Student: How does a binder grip a surface where acidic and basic side chains lie right beside small nonpolar patches? That is the problem at this site on a bacterial DUF4258 domain-containing protein.

The target sequence is: MELPDQQAFIDRKARENIEHPDGTQMDGSRHAITEMIQDQLTRSEVETALADCEIIEDYPTTHRSLPDCLVLGRLPNTQPLHAVAAIDEARDRIFVVTIYRPSPKRWEHDWRTRKSLLS

The starting nanobody is: EVQLVESGGGVVQPGGSLRLSCAASGFTVSSYNMYWYRQAAGIERELIASILRSGTTNYVDSVKGRFTISRDNSENTMYLQMNSLRAEDTGLYYCAASVYVRRGGSTWVFYTYWGQGTLVTVSS

In silico complex, binder last:
Amino acid sequence: MELPDQQAFIDRKARENIEHPDGTQMDGSRHAITEMIQDQLTRSEVETALADCEIIEDYPTTHRSLPDCLVLGRLPNTQPLHAVAAIDEARDRIFVVTIYRPSPKRWEHDWRTRKSLLS
Amino acid sequence: EVQLVESGGGVVQPGGSLRLSCAASGFTVSSYNMYWYRQAAGIERELIASILRSGTTNYVDSVKGRFTISRDNSENTMYLQMNSLRAEDTGLYYCAASVYVRRGGSTWVFYTYWGQGTLVTVSS
Repeated sequence: MELPDQQAFIDRKARENIEHPDGTQMDGSRHAITEMIQDQLTRSEVETALADCEIIEDYPTTHRSLPDCLVLGRLPNTQPLHAVAAIDEARDRIFVVTIYRPSPKRWEHDWRTRKSLLS
Repeated sequence: EVQLVESGGGVVQPGGSLRLSCAASGFTVSSYNMYWYRQAAGIERELIASILRSGTTNYVDSVKGRFTISRDNSENTMYLQMNSLRAEDTGLYYCAASVYVRRGGSTWVFYTYWGQGTLVTVSS
């Protein structure tokens, strides 16, 4: 699945989840739920941010055996959100692995370029 | 080829209005999230407004209620309507978009494109 197809899949599932928020379109790990609570993010804010998110890094298959990607979404007042989303084509859903507010200590002002210690 | 060209900047008195334009080529403005950034002298570029693929808009608190981001698909152009301008709004205004580009072979990436900026000066 190429990047444009990955983005279209995430867009479709996240928007379908807003209409039918029963976990069949989008689900999250226990870790991701904990991170939402710690970062004071509501479910509605996260779901809205993912419906218009941008893939910023593509990760090869990991220990989880599904392809996943880092996405950038926007919260109210332009605040950035990062999430790792696994694409589960077989179940026709996305699985949110982790969610966090990116730190300006680690990310440039575009929230998509990692800061370098050597550059 | 992706290009963004800003226009509509100028000199205006406090309380005045300006409308900035960002003419896009090489992509359709409604297919991507688009952004306005502002850079005042001696400060890093800051995001001030966004319009997302869905049409959802977001603003920083300092411009809420005064600035309106919009787009016109028939003109392939994004706009920033700026009302009730203040001296603090003086700066160089950039539009930006992240657009799919092929990096080589079958590899794709979102690449961020920037306009060259349009200057807004608010002075009495």

Tutor: Every structure and effect here comes from comparing computer predictions, not from measurement. Numbering runs sequentially along each chain, without an antibody scheme. The binder's CDR1 and CDR2 loops sit around target Asp52 and Glu54, while CDR3 reaches the target's N-terminal stretch. Each mutant is built on the best design so far, the reference, and judged against it.

Student: Could changing Trp108 to Arg in CDR3 weaken the interaction?

Tutor: Yes, it is predicted to weaken it greatly. The tryptophan hydrogen-bonds to target Glu2 and lies against Leu3 and Pro4. Arginine might seem a natural partner for that glutamate, but no reliable binding arrangement emerges, perhaps because charge cannot replace a broad ring.

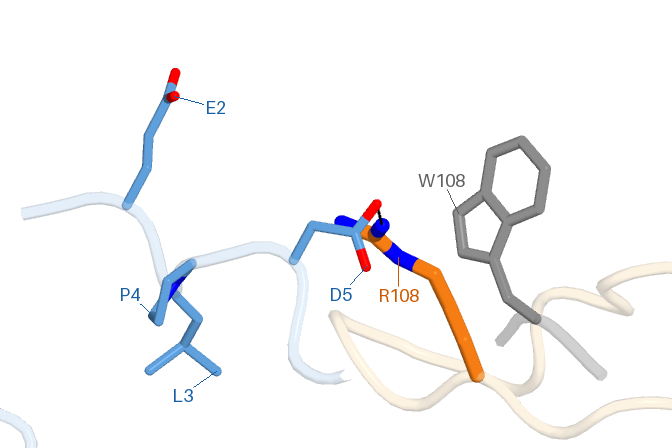
Trp108 to Arg beside target Glu2, Leu3 and Pro4, with the old side chain gray, the new one orange and the target's residues blue. The close-ups each come from a single predicted structure, whose polar contacts are dashed; the description keeps to bonds found in a majority of the models.

Student: How does Asn33 to Glu, in CDR1, compare with the reference?

Tutor: It probably falls far short. The asparagine hydrogen-bonds to the backbone of target Asp52 and touches Glu54. The mutant's placement is uncertain, but a negative charge beside those two acids would plausibly be repelled.

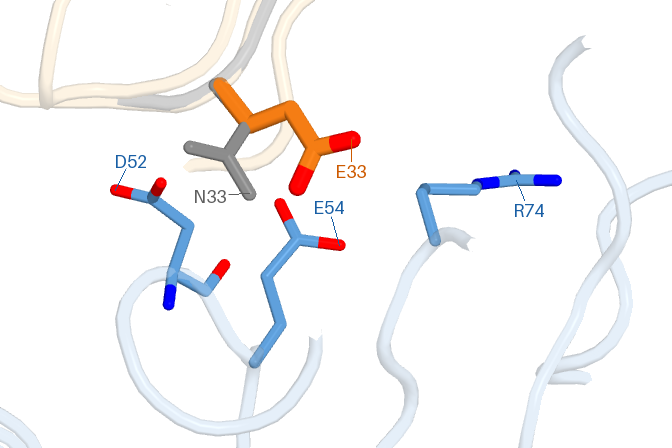
Asn33 to Glu, overlaid on the reference pose, near target Asp52, Glu54 and Arg74.

Student: How does Phe110 to Asp, in CDR3, change affinity?

Tutor: Predicted affinity drops sharply. The ring rests against target Leu3, Gln7, Glu54 and Ile55, whereas the mutant has no dependable fit. Aspartate probably gives up nonpolar contact while bringing a like charge toward Glu54.

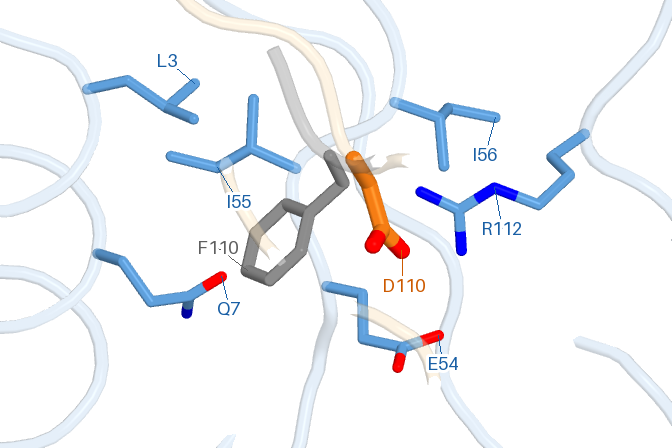
Phe110 to Asp, overlaid on the reference pose, near target Leu3, Gln7, Glu54 and Ile55.

Student: Is Phe110 to Tyr worth pursuing?

Tutor: Yes, it is expected to bind better, and it becomes the reference. Tyrosine keeps the ring's contacts and adds a hydrogen bond to target Gln7. Its hydroxyl seems well suited to this partly polar surface.

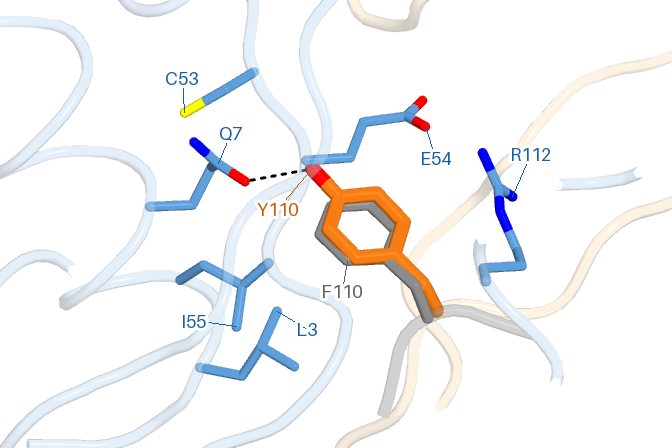
Phe110 to Tyr among target Leu3, Gln7, Glu54 and Ile55.

Student: Does Asn33 to Arg, with Arg53 to Gly in CDR2, do anything to binding?

Tutor: Yes, modelled binding becomes much weaker. Binder Arg53 forms a salt bridge with target Asp11 and hydrogen-bonds to the backbone of Asp52 and Cys53. Glycine removes that side chain, and arginine may be too long for position 33. The resulting complex is uncertain, and neither edit can be blamed alone.

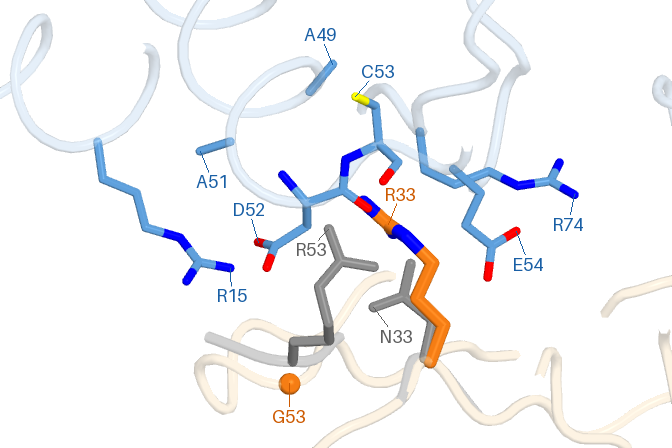
Asn33 to Arg and Arg53 to Gly, overlaid on the reference pose, near target Arg15, Asp52, Cys53 and Glu54.

Student: Is binding lost with Tyr100 to Arg in CDR3?

Tutor: Predicted binding declines steeply. Tyrosine covers target Leu3, Pro4 and Gln7, but arginine keeps only Pro4, suggesting that a charged group suits this patch poorly. Although new contacts appear elsewhere, hydrogen bonds also vanish, including the one from binder Trp108 to target Glu2.

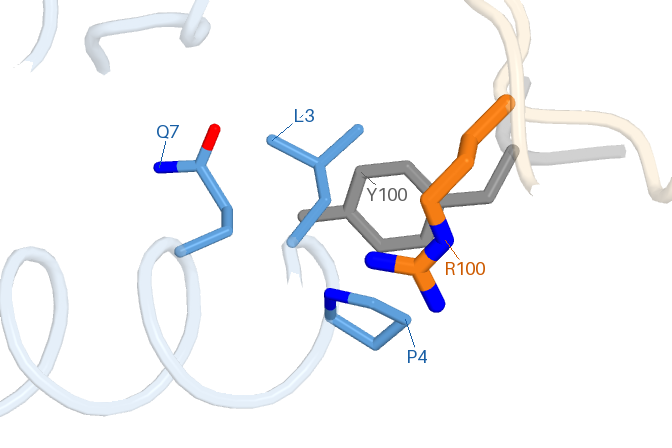
Tyr100 to Arg beside target Leu3, Pro4 and Gln7.

Student: Could Trp108 to Phe weaken the interaction?

Tutor: Yes, a large loss is predicted. Phenylalanine gives up the contacts with target Glu2, Leu3 and Pro4 and only grazes Ile55. Being aromatic is apparently not enough: tryptophan's size and its ring NH, a hydrogen-bond donor, may both matter.

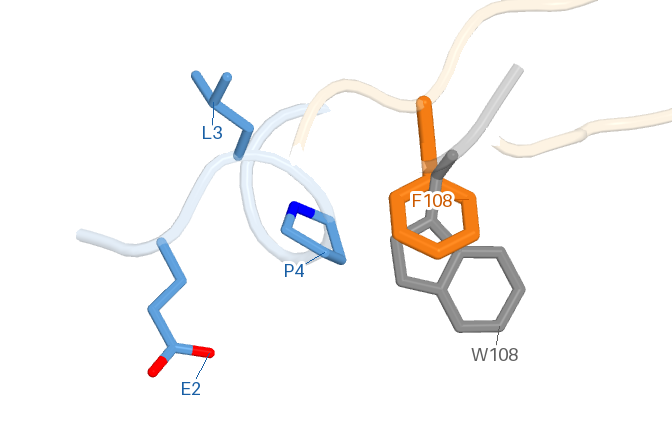
Trp108 to Phe with target Glu2, Leu3 and Pro4.

Student: How does Tyr100 to Leu compare with the reference?

Tutor: It probably outperforms it, and the edit is carried forward alongside Tyr110. Leucine lets go of target Gln7 but stays against Leu3 and Pro4, where a compact hydrophobic side chain seems to fit well. Meanwhile, target Glu54 trades a hydrogen bond from binder Tyr35 for one from Ser98, so the gain may not be purely local.

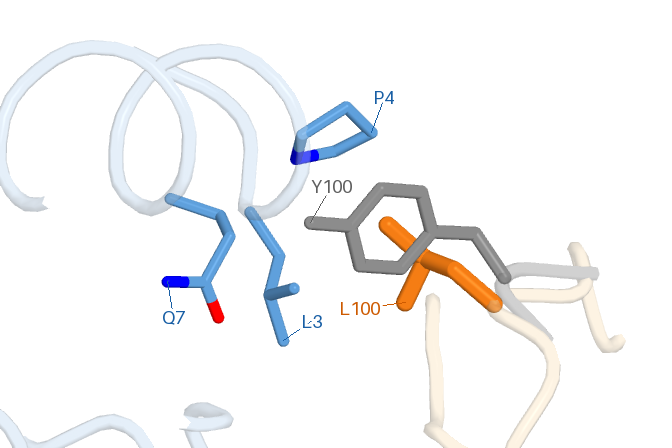
Tyr100 to Leu beside target Leu3, Pro4 and Gln7.

Student: How does Asn33 to Tyr, with Leu52 to Met in CDR2, change affinity?

Tutor: Computed affinity falls a long way. In the reference, binder Asn33 hydrogen-bonds to target Glu54 and the Asp52 backbone, while binder Leu52 leans on that same aspartate. The mutant finds no convincing position. Tyrosine may crowd this polar spot, though methionine could contribute too.

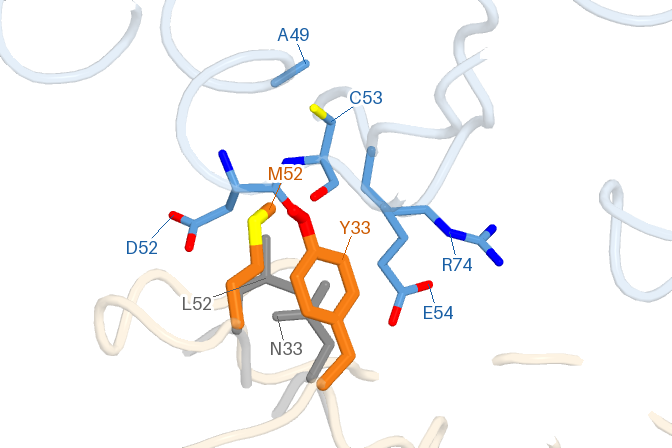
Asn33 to Tyr and Leu52 to Met near target Asp52, Glu54 and Arg74.

Student: Is Leu52 to Phe together with Tyr110 to Leu worth pursuing?

Tutor: Not for binding, which is predicted to stay about the same, so the reference stands. Phe52 keeps contact with target Asp52 and also reaches Arg74. Leu110 still touches target Glu54 but loses Ile55 and the hydrogen bond to Gln7. A gain may offset a loss, but neither edit is seen alone.

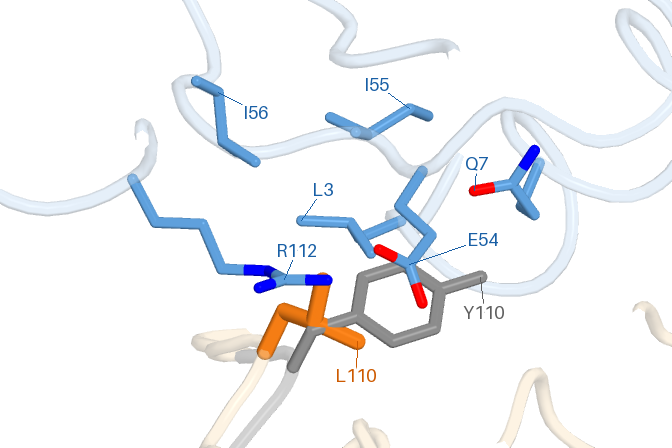
Tyr110 to Leu with target Gln7, Glu54 and Ile55.

Student: Does Thr112 to Lys, in CDR3, affect binding at all?

Tutor: Yes, it is expected to weaken it severely. The threonine only brushes target Arg112, so lost contacts hardly explain this. The mutant cannot be placed reliably, and repulsion between lysine and that arginine is one possible cause.

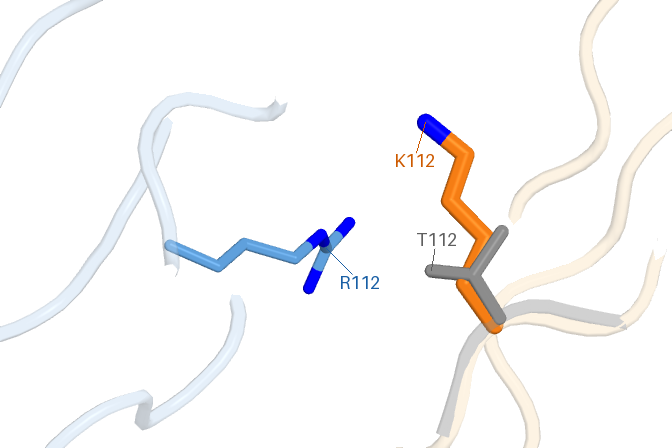
Binder Thr112 to Lys, overlaid on the reference pose, beside target Arg112.

Student: Is binding lost with Asn58 to Phe in CDR2 plus Ser98 to Asp in CDR3?

Tutor: No, predicted binding improves, and both edits join the reference. Where asparagine touches only target Thr78, Phe58 also spreads across Arg74, Leu75 and Pro76. Asp98 replaces serine's hydrogen bonds to target Glu54 and Arg112 with a salt bridge to Arg112, though it sits close to the negative Glu54. Either edit, or both, could supply the gain.

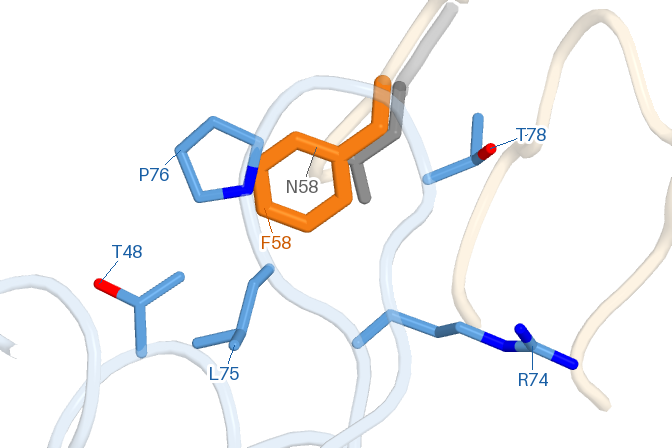
Asn58 to Phe beside target Arg74, Leu75, Pro76 and Thr78.

Student: Could Asp98 to Gln with Trp108 to Met weaken the interaction?

Tutor: Yes, the prediction is far weaker binding, with no trustworthy arrangement. Glutamine lacks the charge to pair with target Arg112, and methionine lacks the ring that covers target Leu3 and Pro4 and bonds to Glu2. The earlier Trp108 mutants make that edit a suspect, but the two effects cannot be separated.

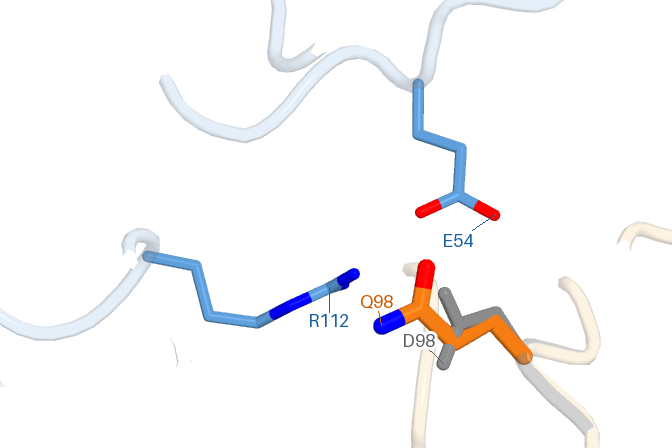
Asp98 to Gln, overlaid on the reference pose, near target Glu54 and Arg112.

Student: How does Arg53 to Tyr compare with the reference?

Tutor: It probably does much worse. Arginine reaches both target Asp11 and the backbone of Asp52 and Cys53, despite the positive Arg15 nearby. The mutant's geometry is unresolved, but a rigid, neutral ring presumably cannot reproduce that network.

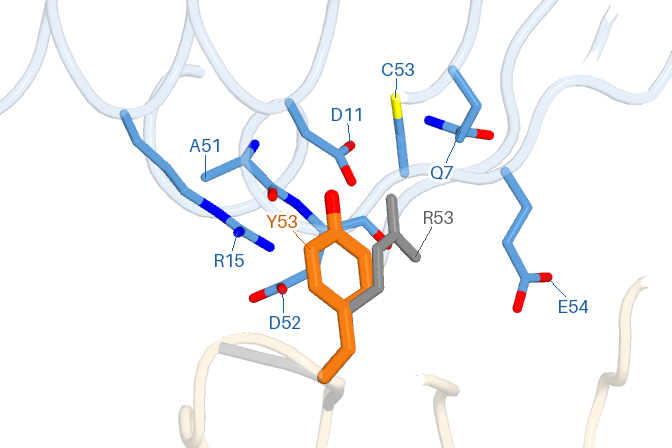
Arg53 to Tyr, overlaid on the reference pose, near target Asp11, Arg15, Asp52 and Cys53.

Student: How does Arg53 to Gln with Phe58 to Tyr change affinity?

Tutor: It lowers modelled affinity greatly. Glutamine cannot form the salt bridge to target Asp11, and tyrosine adds a hydroxyl to the ring that lies on target Leu75 and Pro76. Losing arginine is a plausible cause, but with paired edits and no clear binding mode, that remains an inference.

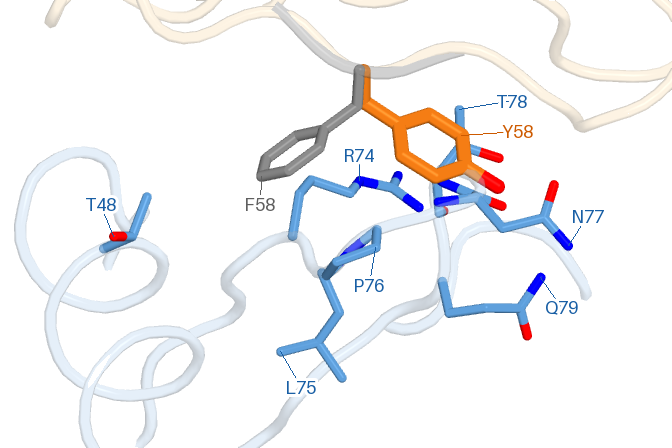
Phe58 to Tyr, overlaid on the reference pose, near target Arg74, Leu75, Pro76 and Thr78.

Student: Is Arg53 to Lys worth pursuing?

Tutor: No, it is predicted to bind worse, though the drop is smaller than with tyrosine. Lysine keeps the salt bridge to target Asp11 and the hydrogen bond to the Cys53 backbone, but loses the one to the Asp52 backbone. Charge seems to do part of the job, and arginine's branched, hydrogen-bonding tip the rest.

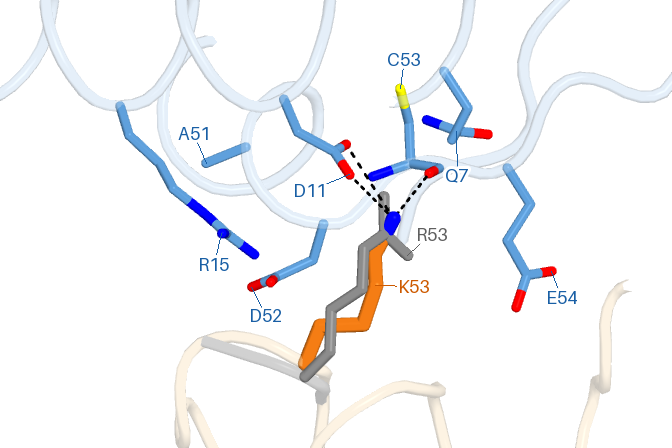
Arg53 to Lys among target Asp11, Arg15, Asp52 and Cys53.

Student: Which design ranks highest overall?

Tutor: The one carrying Asn58 to Phe, Ser98 to Asp, Tyr100 to Leu and Phe110 to Tyr. It is predicted to bind far better than the start, with a confidently modelled interface.

Its sequence is: EVQLVESGGGVVQPGGSLRLSCAASGFTVSSYNMYWYRQAAGIERELIASILRSGTTFYVDSVKGRFTISRDNSENTMYLQMNSLRAEDTGLYYCAADVLVRRGGSTWVYYTYWGQGTLVTVSS

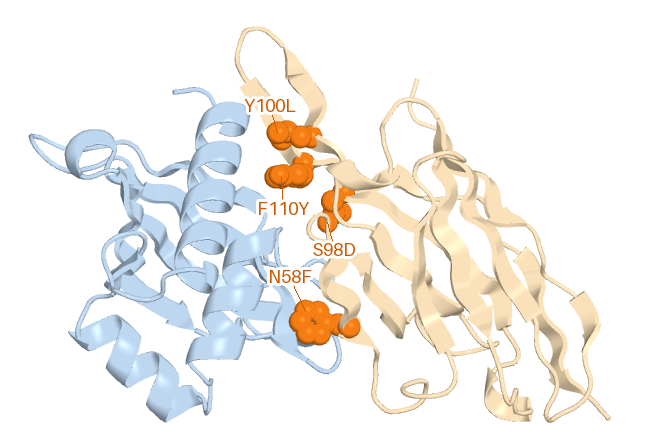
The whole final complex, with the target pale blue, the binder pale orange and the side chains that differ from the start as orange spheres.

Student: So what does this target want from a binder?

Tutor: The predictions favor a polar center with hydrophobic contacts on either side. In the center, binder Arg53 links target Asp11 to the backbone of Asp52 and Cys53, supported by hydrogen bonds from the binder's small, neutral Asn33 and Ser54. Over target Leu3 and Pro4, they favor Trp108 and a compact hydrophobe, Leu100, with Tyr110 offering a hydrogen bond to target Gln7. Phe58 against the target's Arg74 to Thr78 stretch and Asp98 facing target Arg112 are favored as a pair.

They argue against replacing binder Arg53 or Trp108, even conservatively, against acids at binder positions 33 and 110, and against positive charges at 100 and 112. Bulky residues at 33 also look risky, though that evidence comes only from paired edits.